The target is isoform 2 of the mammalian AFG2-interacting ribosome maturation factor.

Target sequence: MAHDQPLLVVQEALRKCFPVVEEQQNLWQSTLQDCSPLLSSLSNLAEQLQAAQSLRFEDVPALRPFPDLQERLRRKQLEAGDVVLDKLAERLATLLKVRNTINSHVEQVFQAYEQHAAVLDIDTVLRPSVVSPSVADMLEWLQDIDRHYGGSYPSSAS

Starting minibinder sequence: MIKSSKKIKKFIEKIYDALAPKVVKIKKMLKDIDDDDDDDDDKKFLKRMFRILTDFLELLKNII

Co-folded model of the target and the binder:
């Protein structure tokens, strides 16, 4: 048991990381799902603006008594569109924060492992228990998740 | 975990495919707008939409 403290440090880092990663994956998915209606609203607004632009000069007899009505409607549409853009920008910021949070927590686990790698027995790292995967399995899983979100474990740290 | 990753990637590809042609359309609309009025509210809105949607596409592209 000469190396129990380094293994416990790595196991504790893993134990803290997985719940965070799972929560962040759920947040990512729900945030991305929320973007679909926002994107549809923006597409519809862009089409409305293009149509209104082609009618901007018309002498439509029914609208002639109301010369500022079309402009007021257009500005109201743009104001509504800006609200949608604000919401979408917030969603984008959340997605970026999720990626950064996953990357940071995964990196902390690998830093803890690398700090103790010289004293950790490779058989211990590869050995699963009856109730849990090996340390190596859990590290590989975290690396796959981090890579999926566009992150990478720094390979130059060797 | 592999099933979760594949499901997320398929969902992201669906969003990317729906969004990419819209960004191209907005870029064309920006080219058609007169450049002599940078305070044009339509132009300001379309520029902001183009920037935000382009950042969104880039994020999704890095995952796909």
């Amino acid at each position: 048991m000469a190396h129990d403290q380094p293994l416990l440090v790595v196991q504790e880092a893993l134990r803290k990381c997985f719940p965070v990663v799972e929560e962040q994956q759920n947040l990512w998915q729900s945030t991305l799902q929320d973007c679909s209606p926002l994107l549809s609203s923006l597409s519809n607004l862009a089409e409305q603006l293009q149509a209104a632009q082609s009618l901007r000069f018309e002498d439509v007899p029914a609208l002639r008594p109301f010369p500022d009505l079309q402009e007021r409607l257009r500005r109201k549409q743009l104001e509504a569109g800006d609200v949608v853009l604000d919401k979408l920008a917030e969603r984008l910021a959340t997605l970026l924060k999720v990626r950064n949070t996953i990357n940071s927590h995964v990196e902390q686990v690998f830093q803890a492992y690398e700090q103790h790698a010289a004293v950790l027995d490779i058989d211990t790292v590869l050995r699963p228990s009856v109730v849990s995967p090996s340390v190596a399995d859990m590290l590989e899983w975290l690396q796959d998740i981090d890579r999926h979100y566009g992150g990478s474990y720094p390979s130059s740290a060797s | 975990m592999i099933k979760s990753s594949k499901k997320i990637k398929k969902f992201i590809e669906k969003i990317y495919d729906a969004l990419a042609p819209k960004v191209v359309k907005i870029k064309k609309m920006l080219k058609d707008i007169d450049d002599d009025d940078d305070d044009d509210d339509d132009k300001k809105f379309l520029k902001r939409m183009f920037r935000i949607l382009t950042d969104f596409l880039e994020l999704l592209k890095n995952i796909i």

All structures and binding effects here are computed estimates that experiments would have to confirm.

The first variant combines F11V and M49W. Binder Phe11 rests against target Leu32 and Gln33, and binder Met49 against target Leu42 and Leu85. Applied to the starting design, the pair is predicted to be detrimental to binding, and no reliable pose emerges. Valine may cover too little surface, or tryptophan may crowd the leucines. The starting design remains the template, on which further mutations are made.

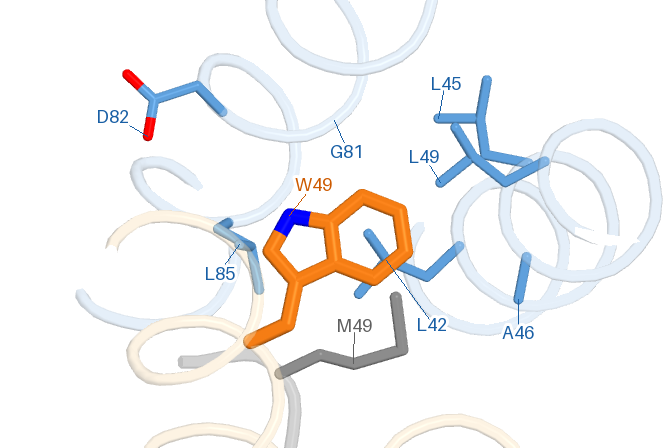
M49W, with the old side chain in gray, the new one in orange and target residues, including Leu42 and Leu85, in blue. Dashes in these pictures mark polar contacts in a single prediction; the discussion ignores those that don't recur across predictions.

I8V, F45H and F56Y come next. Ile8 grazes target Trp28 and Tyr149, Phe45 lies across a patch including target Leu49, Leu78 and Leu85, and Phe56 sits among target Leu32, Cys35, Leu88 and Leu95. This variant's predicted binding is far weaker than the template's, and its placement is uncertain. Both phenylalanine replacements bring polar groups into leucine-rich surroundings, a plausible cost.

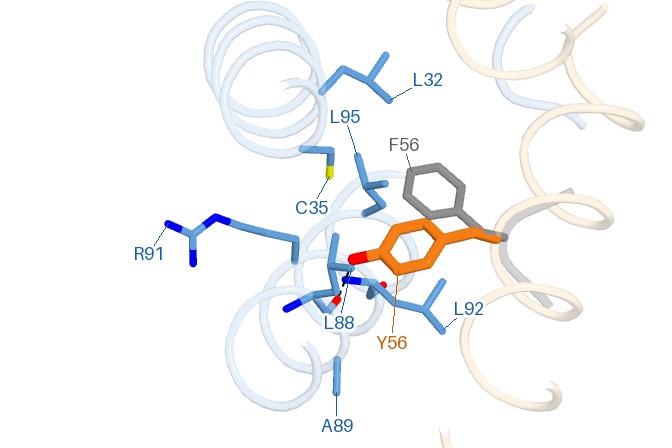
F56Y with target Leu32, Cys35, Leu88, Leu92 and Leu95.

R48E replaces an arginine that forms salt bridges with target Asp82 and Asp86, while F56H alters the ring beside target Leu32 and Leu88. Incorporating both is expected to reduce affinity sharply, and the complex cannot be modelled with confidence. Glutamate would likely be repelled by the aspartates, and histidine is a poor match for hydrophobic neighbors.

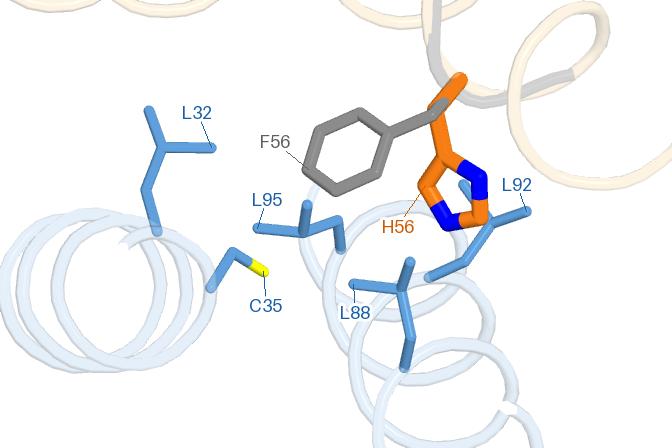
F56H, laid onto the earlier design's pose, with target Leu32, Cys35, Leu88, Leu92 and Leu95.

I8E puts an acid in the first helix, where isoleucine only brushes target Trp28 and Tyr149. The mutation is predicted to be highly beneficial for binding. Glu8 hydrogen-bonds to target Trp28 and His148, although a few contacts elsewhere lapse, including that of Phe56 with target Leu32. These aromatic target residues carry ring NH groups, which probably offer more to a carboxylate than to a loosely fitting hydrocarbon. This variant becomes the template.

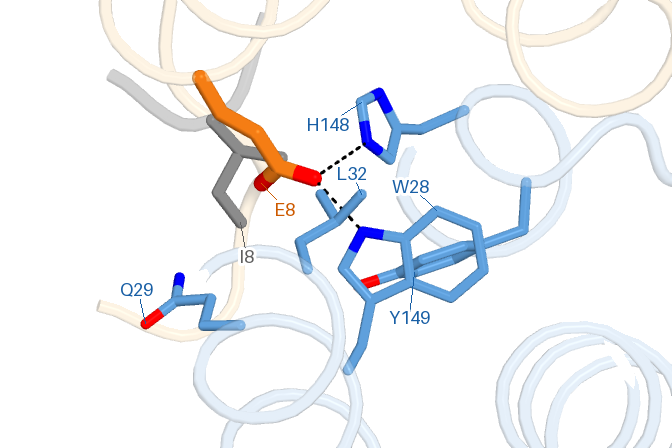
I8E with target Trp28, His148 and Tyr149.

E8D, I12Y and R48Q change the glutamate bonded to target Trp28 and His148, an isoleucine against target Leu32, and the arginine paired with target Asp82 and Asp86. Computed binding is much weaker than the template's, with no dependable pose. Aspartate may be too short to reach its partners, tyrosine may be too bulky, and glutamine lacks the charge for salt bridges. Their effects cannot be separated.

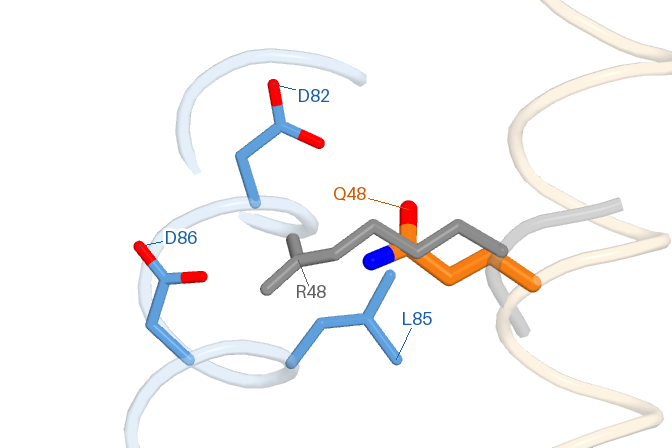
R48Q with target Asp82, Leu85 and Asp86.

Another variant carries I2W, F45L and R48F. Ile2 touches target Ile145, Phe45 covers target Leu78, Gly81, Asp82 and Leu85, and Arg48 pairs with the target aspartates. Together the mutations are expected to lower affinity greatly. Trp2 additionally reaches target Gln25 and His148, and Leu45 keeps the same neighbors, but Phe48 retains only target Leu85. Losing the salt bridges is a likely cause, though the smaller side chain at binder position 45 may contribute.

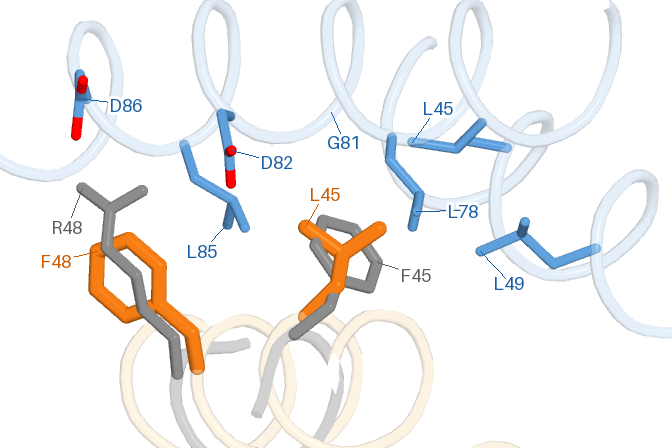
F45L and R48F with target Leu78, Gly81, Asp82, Leu85 and Asp86.

L60V shortens a second-helix leucine that makes only glancing contact with target Leu32. It is predicted to be neutral for binding. Valine makes the same faint contact, and small shifts elsewhere, including a salt bridge from binder Lys22 to target Glu47, bring no net gain. The position seems to contribute little, and the template keeps leucine.

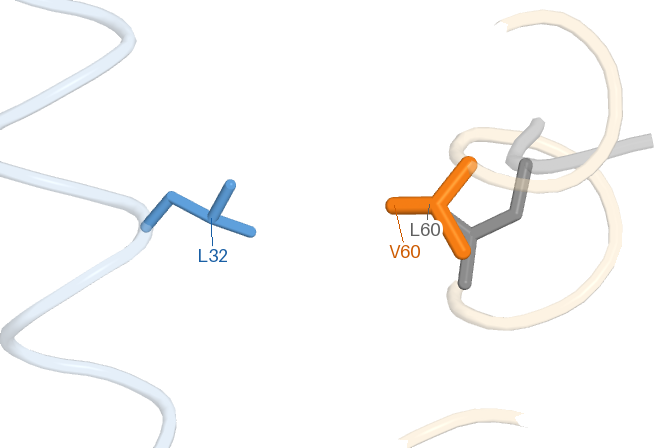
L60V with target Leu32.

I2Q swaps the isoleucine against target Ile145 for a polar amide. The variant's modelled binding is on par with the template's. Gln2 finds no lasting partner on the target, which suggests that this hydrophobic contact near the binder's N-terminus is dispensable. The template is unchanged.

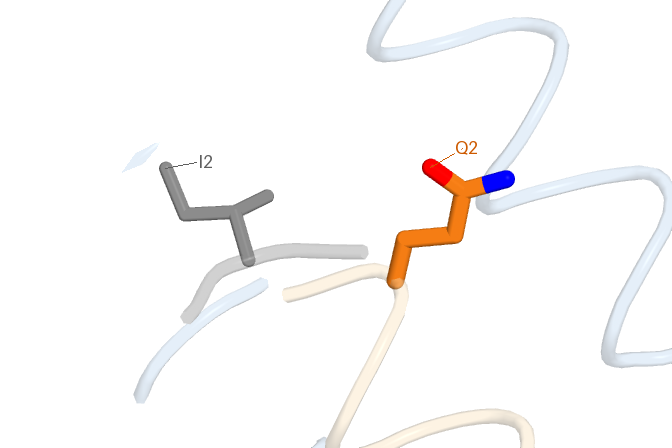
I2Q, with the old binder laid onto the new pose and no target residue close enough to draw.

E8D returns alongside L53A and L59Y. Glu8 bonds to target Trp28 and His148, binder Leu53 skims target Leu39, Leu42 and Leu88, and Leu59 nestles among target Trp28, Leu92, Leu95, Leu96 and Arg99. Incorporating the set is predicted to reduce affinity severely, leaving the pose unresolved. The shorter acid is again suspect, but tyrosine could also overfill the space around Leu59, and alanine removes hydrophobic bulk.

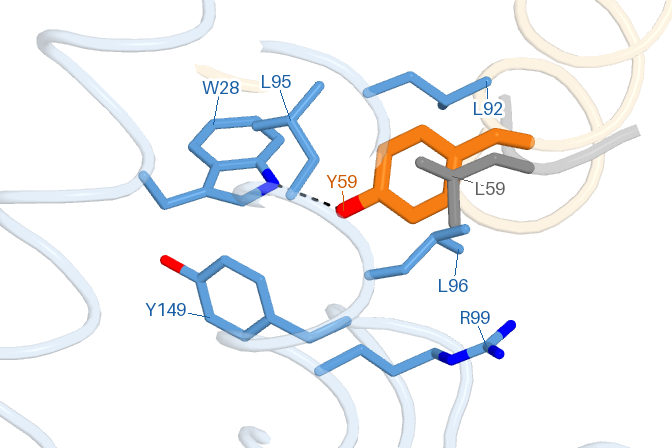
L59Y with target Trp28, Leu92, Leu95, Leu96 and Arg99.

I2T places a small hydroxyl-bearing side chain where isoleucine meets target Ile145. Its predicted effect on binding is neutral. Thr2 makes no persistent target contact, while elsewhere Ile63 regains target His148. As with glutamine, giving up the isoleucine appears to cost little. The template retains Ile2.

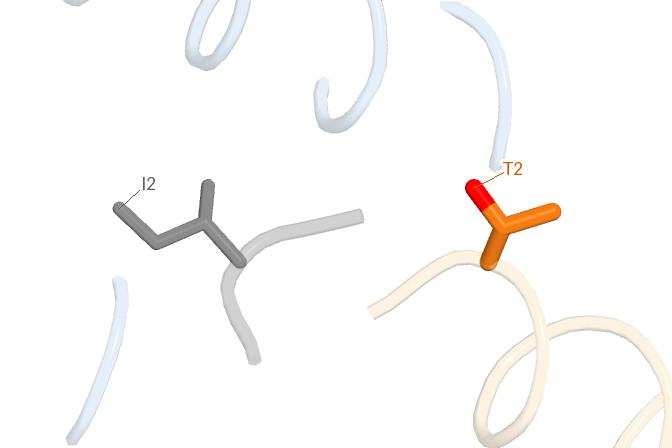
I2T, with the old binder laid onto the new pose and no target residue near enough to show.

M1L, S4T and R48Q are tried together. Met1 now only grazes target Gln25, Ser4 has no steady partner, and Arg48 engages target Asp82, Asp86 and Leu85. Predicted binding falls far below the template's. Leu1 has no stable contact and Thr4 only brushes target Gln25, His148 and Tyr149. Gln48 stays against target Leu85 but loses the salt bridges and a hydrogen bond to the Asp82 backbone. Since the other mutations are peripheral, losing the arginine is the likeliest explanation, consistent with every earlier replacement of it.

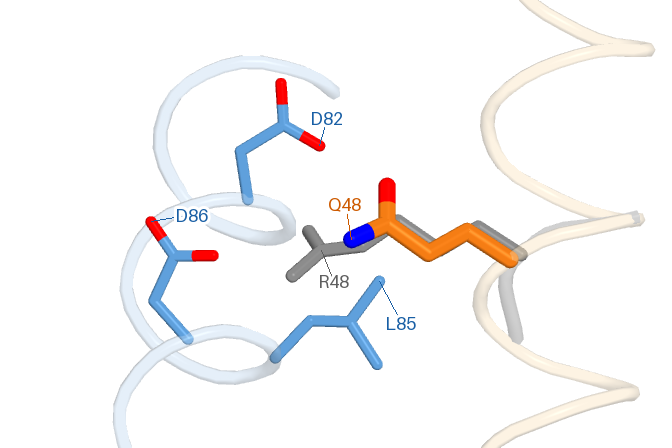
R48Q beside target Asp82, Leu85 and Asp86.

S5T adds a methyl group to a first-helix serine that has no regular contact with the target. Incorporating it is expected to boost affinity. Thr5 leans against target His148, which binder Lys9 no longer touches, and Ile2 picks up target Val21 and Glu22. The methyl probably gives the histidine ring a small surface to rest on. S5T joins I8E in the template.

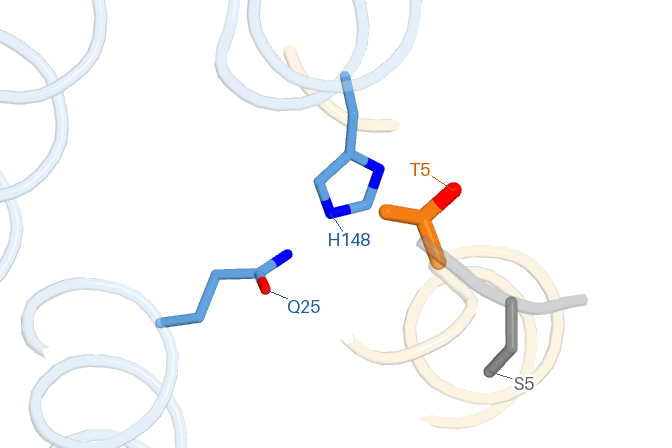
S5T with target Gln25 and His148.

I12T, K22I and I33A all fall in the first helix. Ile12 contacts target Leu32, Lys22 lies against target Ser43, and Ile33 has no consistent partner. The combination is predicted to be beneficial for binding. Thr12 only skims target Trp28 and Leu32, Ile22 keeps target Ser43, and Ala33 grazes target Gln53. Glu8 also settles against target Tyr149, and Phe11 recovers target Gln33. Isoleucine may suit the surface near target Leu39 better than lysine, but the contacts do not single out a cause. All three mutations enter the template.

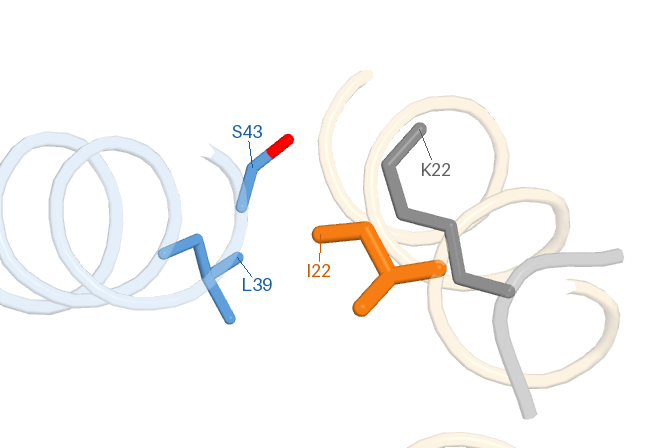
K22I with target Leu39 and Ser43.

K3I replaces a lysine that hydrogen-bonds to target Asn26 and makes a backbone hydrogen bond with target Gln25. The variant's computed binding is about equal to the template's. Ile3 preserves the backbone bond and lies against both residues, while Glu8 loses hydrogen bonds to target His148 and Tyr149. Added packing may simply offset the lost polar contacts. Lys3 stays.

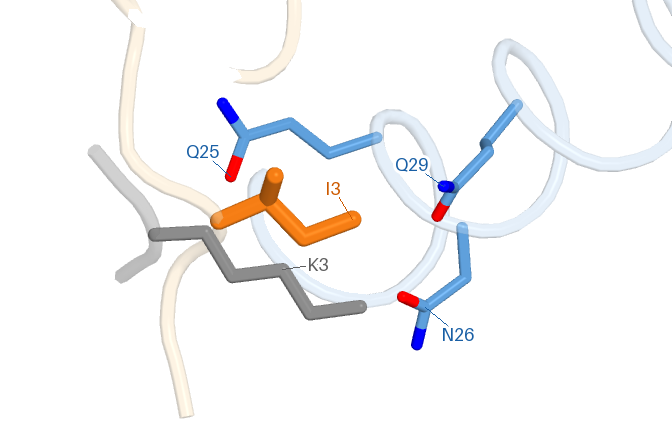
K3I with target Gln25, Asn26 and Gln29.

D42F and M49A alter the second helix, where binder Asp42 forms a salt bridge with target Arg74 and binder Met49 contacts target Leu42 and Leu85. Incorporating the pair is predicted to raise affinity. Phe42 spreads over target Leu49, Gln53, Arg74 and Leu78, while Ala49 keeps only target Leu85. Burying this hydrophobic patch plausibly outweighs an exposed salt bridge. Alanine may also let the helices settle closer, as Ile15 and Ile22 gain target contacts, but neither mutation is tested alone. Both are carried forward.

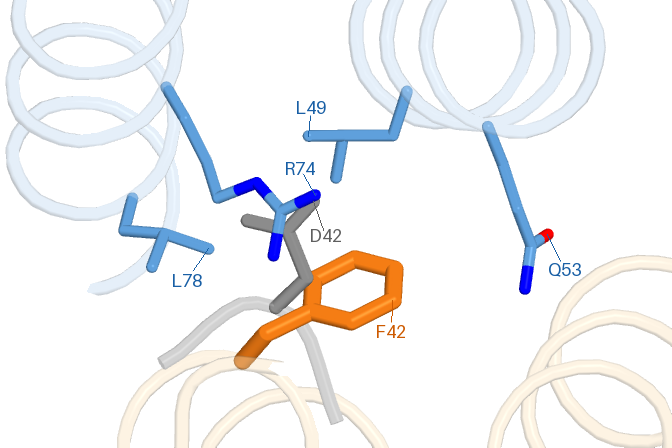
D42F with target Leu49, Gln53, Arg74 and Leu78.

L19I, I26V and D41G affect a leucine against target Leu39 and residues that lightly touch target Ala46 and Leu78, respectively. Applied together, they are predicted to be neutral for binding. Ile19 keeps its partner, Val26 loses its faint contact, and Gly41 remains marginal. Binder Asp37 and Asp40 gain salt bridges to target Arg74 without a net benefit. The main hydrophobic contact survives, which may explain the tolerance. The template stays as it is.

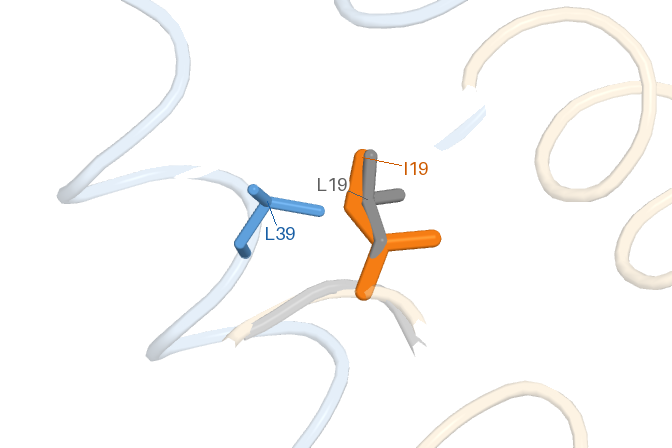
L19I with target Leu39.

M29T is paired with N62E. Met29 stretches across target Ala46, Leu49, Gln50 and Gln53, whereas Asn62 just reaches target His148 and Gly150. This variant's predicted binding is weaker than the template's. Glu62 gains a salt bridge to target Arg99, but Thr29 has no sustained contact, and binder Ile22 and Lys25 lose some of theirs. The short threonine probably loosens this end of the helix by more than the new charge pair can repay.

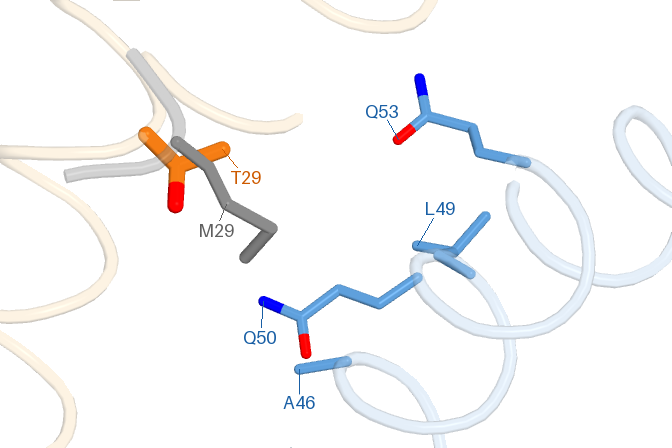
M29T with target Ala46, Leu49, Gln50 and Gln53.

The best design is therefore the template carrying S5T, I8E, I12T, K22I, I33A, D42F and M49A. It is predicted to bind far better than the starting design, with a confidently modelled interface.

Final sequence: MIKSTKKEKKFTEKIYDALAPIVVKIKKMLKDADDDDDDDDFKKFLKRAFRILTDFLELLKNII

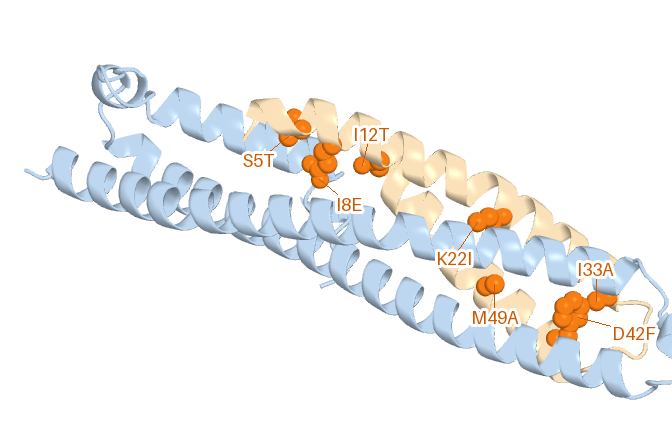
The final complex, with the target in pale blue, the binder in pale orange and the side chains that differ from the start as orange spheres.

For this target, the predictions favor two helices laying hydrophobic side chains along a leucine-rich surface, with specific polar contacts at its edges. The clearest evidence, from single mutations, is for glutamate at binder position 8, hydrogen-bonding to target Trp28, His148 and Tyr149, and threonine at position 5 against target His148. They also favor keeping Arg48 opposite target Asp82 and Asp86, since every variant lacking it fares far worse, though always with other mutations present.

In the modelled core, binder Phe45 and Phe56 cover the target's leucines, Leu59 and Ile63 meet target Trp28, and Phe11, Ile15, Leu19 and Ile22 follow the stretch from target Leu32 to Ser43. Near target Leu49 and Gln53, the predictions favor the long Met29 and an aromatic Phe42, the latter accompanied by a small residue at binder position 49. Binder positions 2, 3 and 60 tolerate the substitutions tried alone.

On the evidence of combined mutations, the changes to avoid are polar rings at binder positions 45, 56 and 59, bulky aromatics at 12 and 49, shorter side chains at 8 and 29, and loss of the positive charge at 48. Extra salt bridges at the rim do not by themselves assure better predicted binding.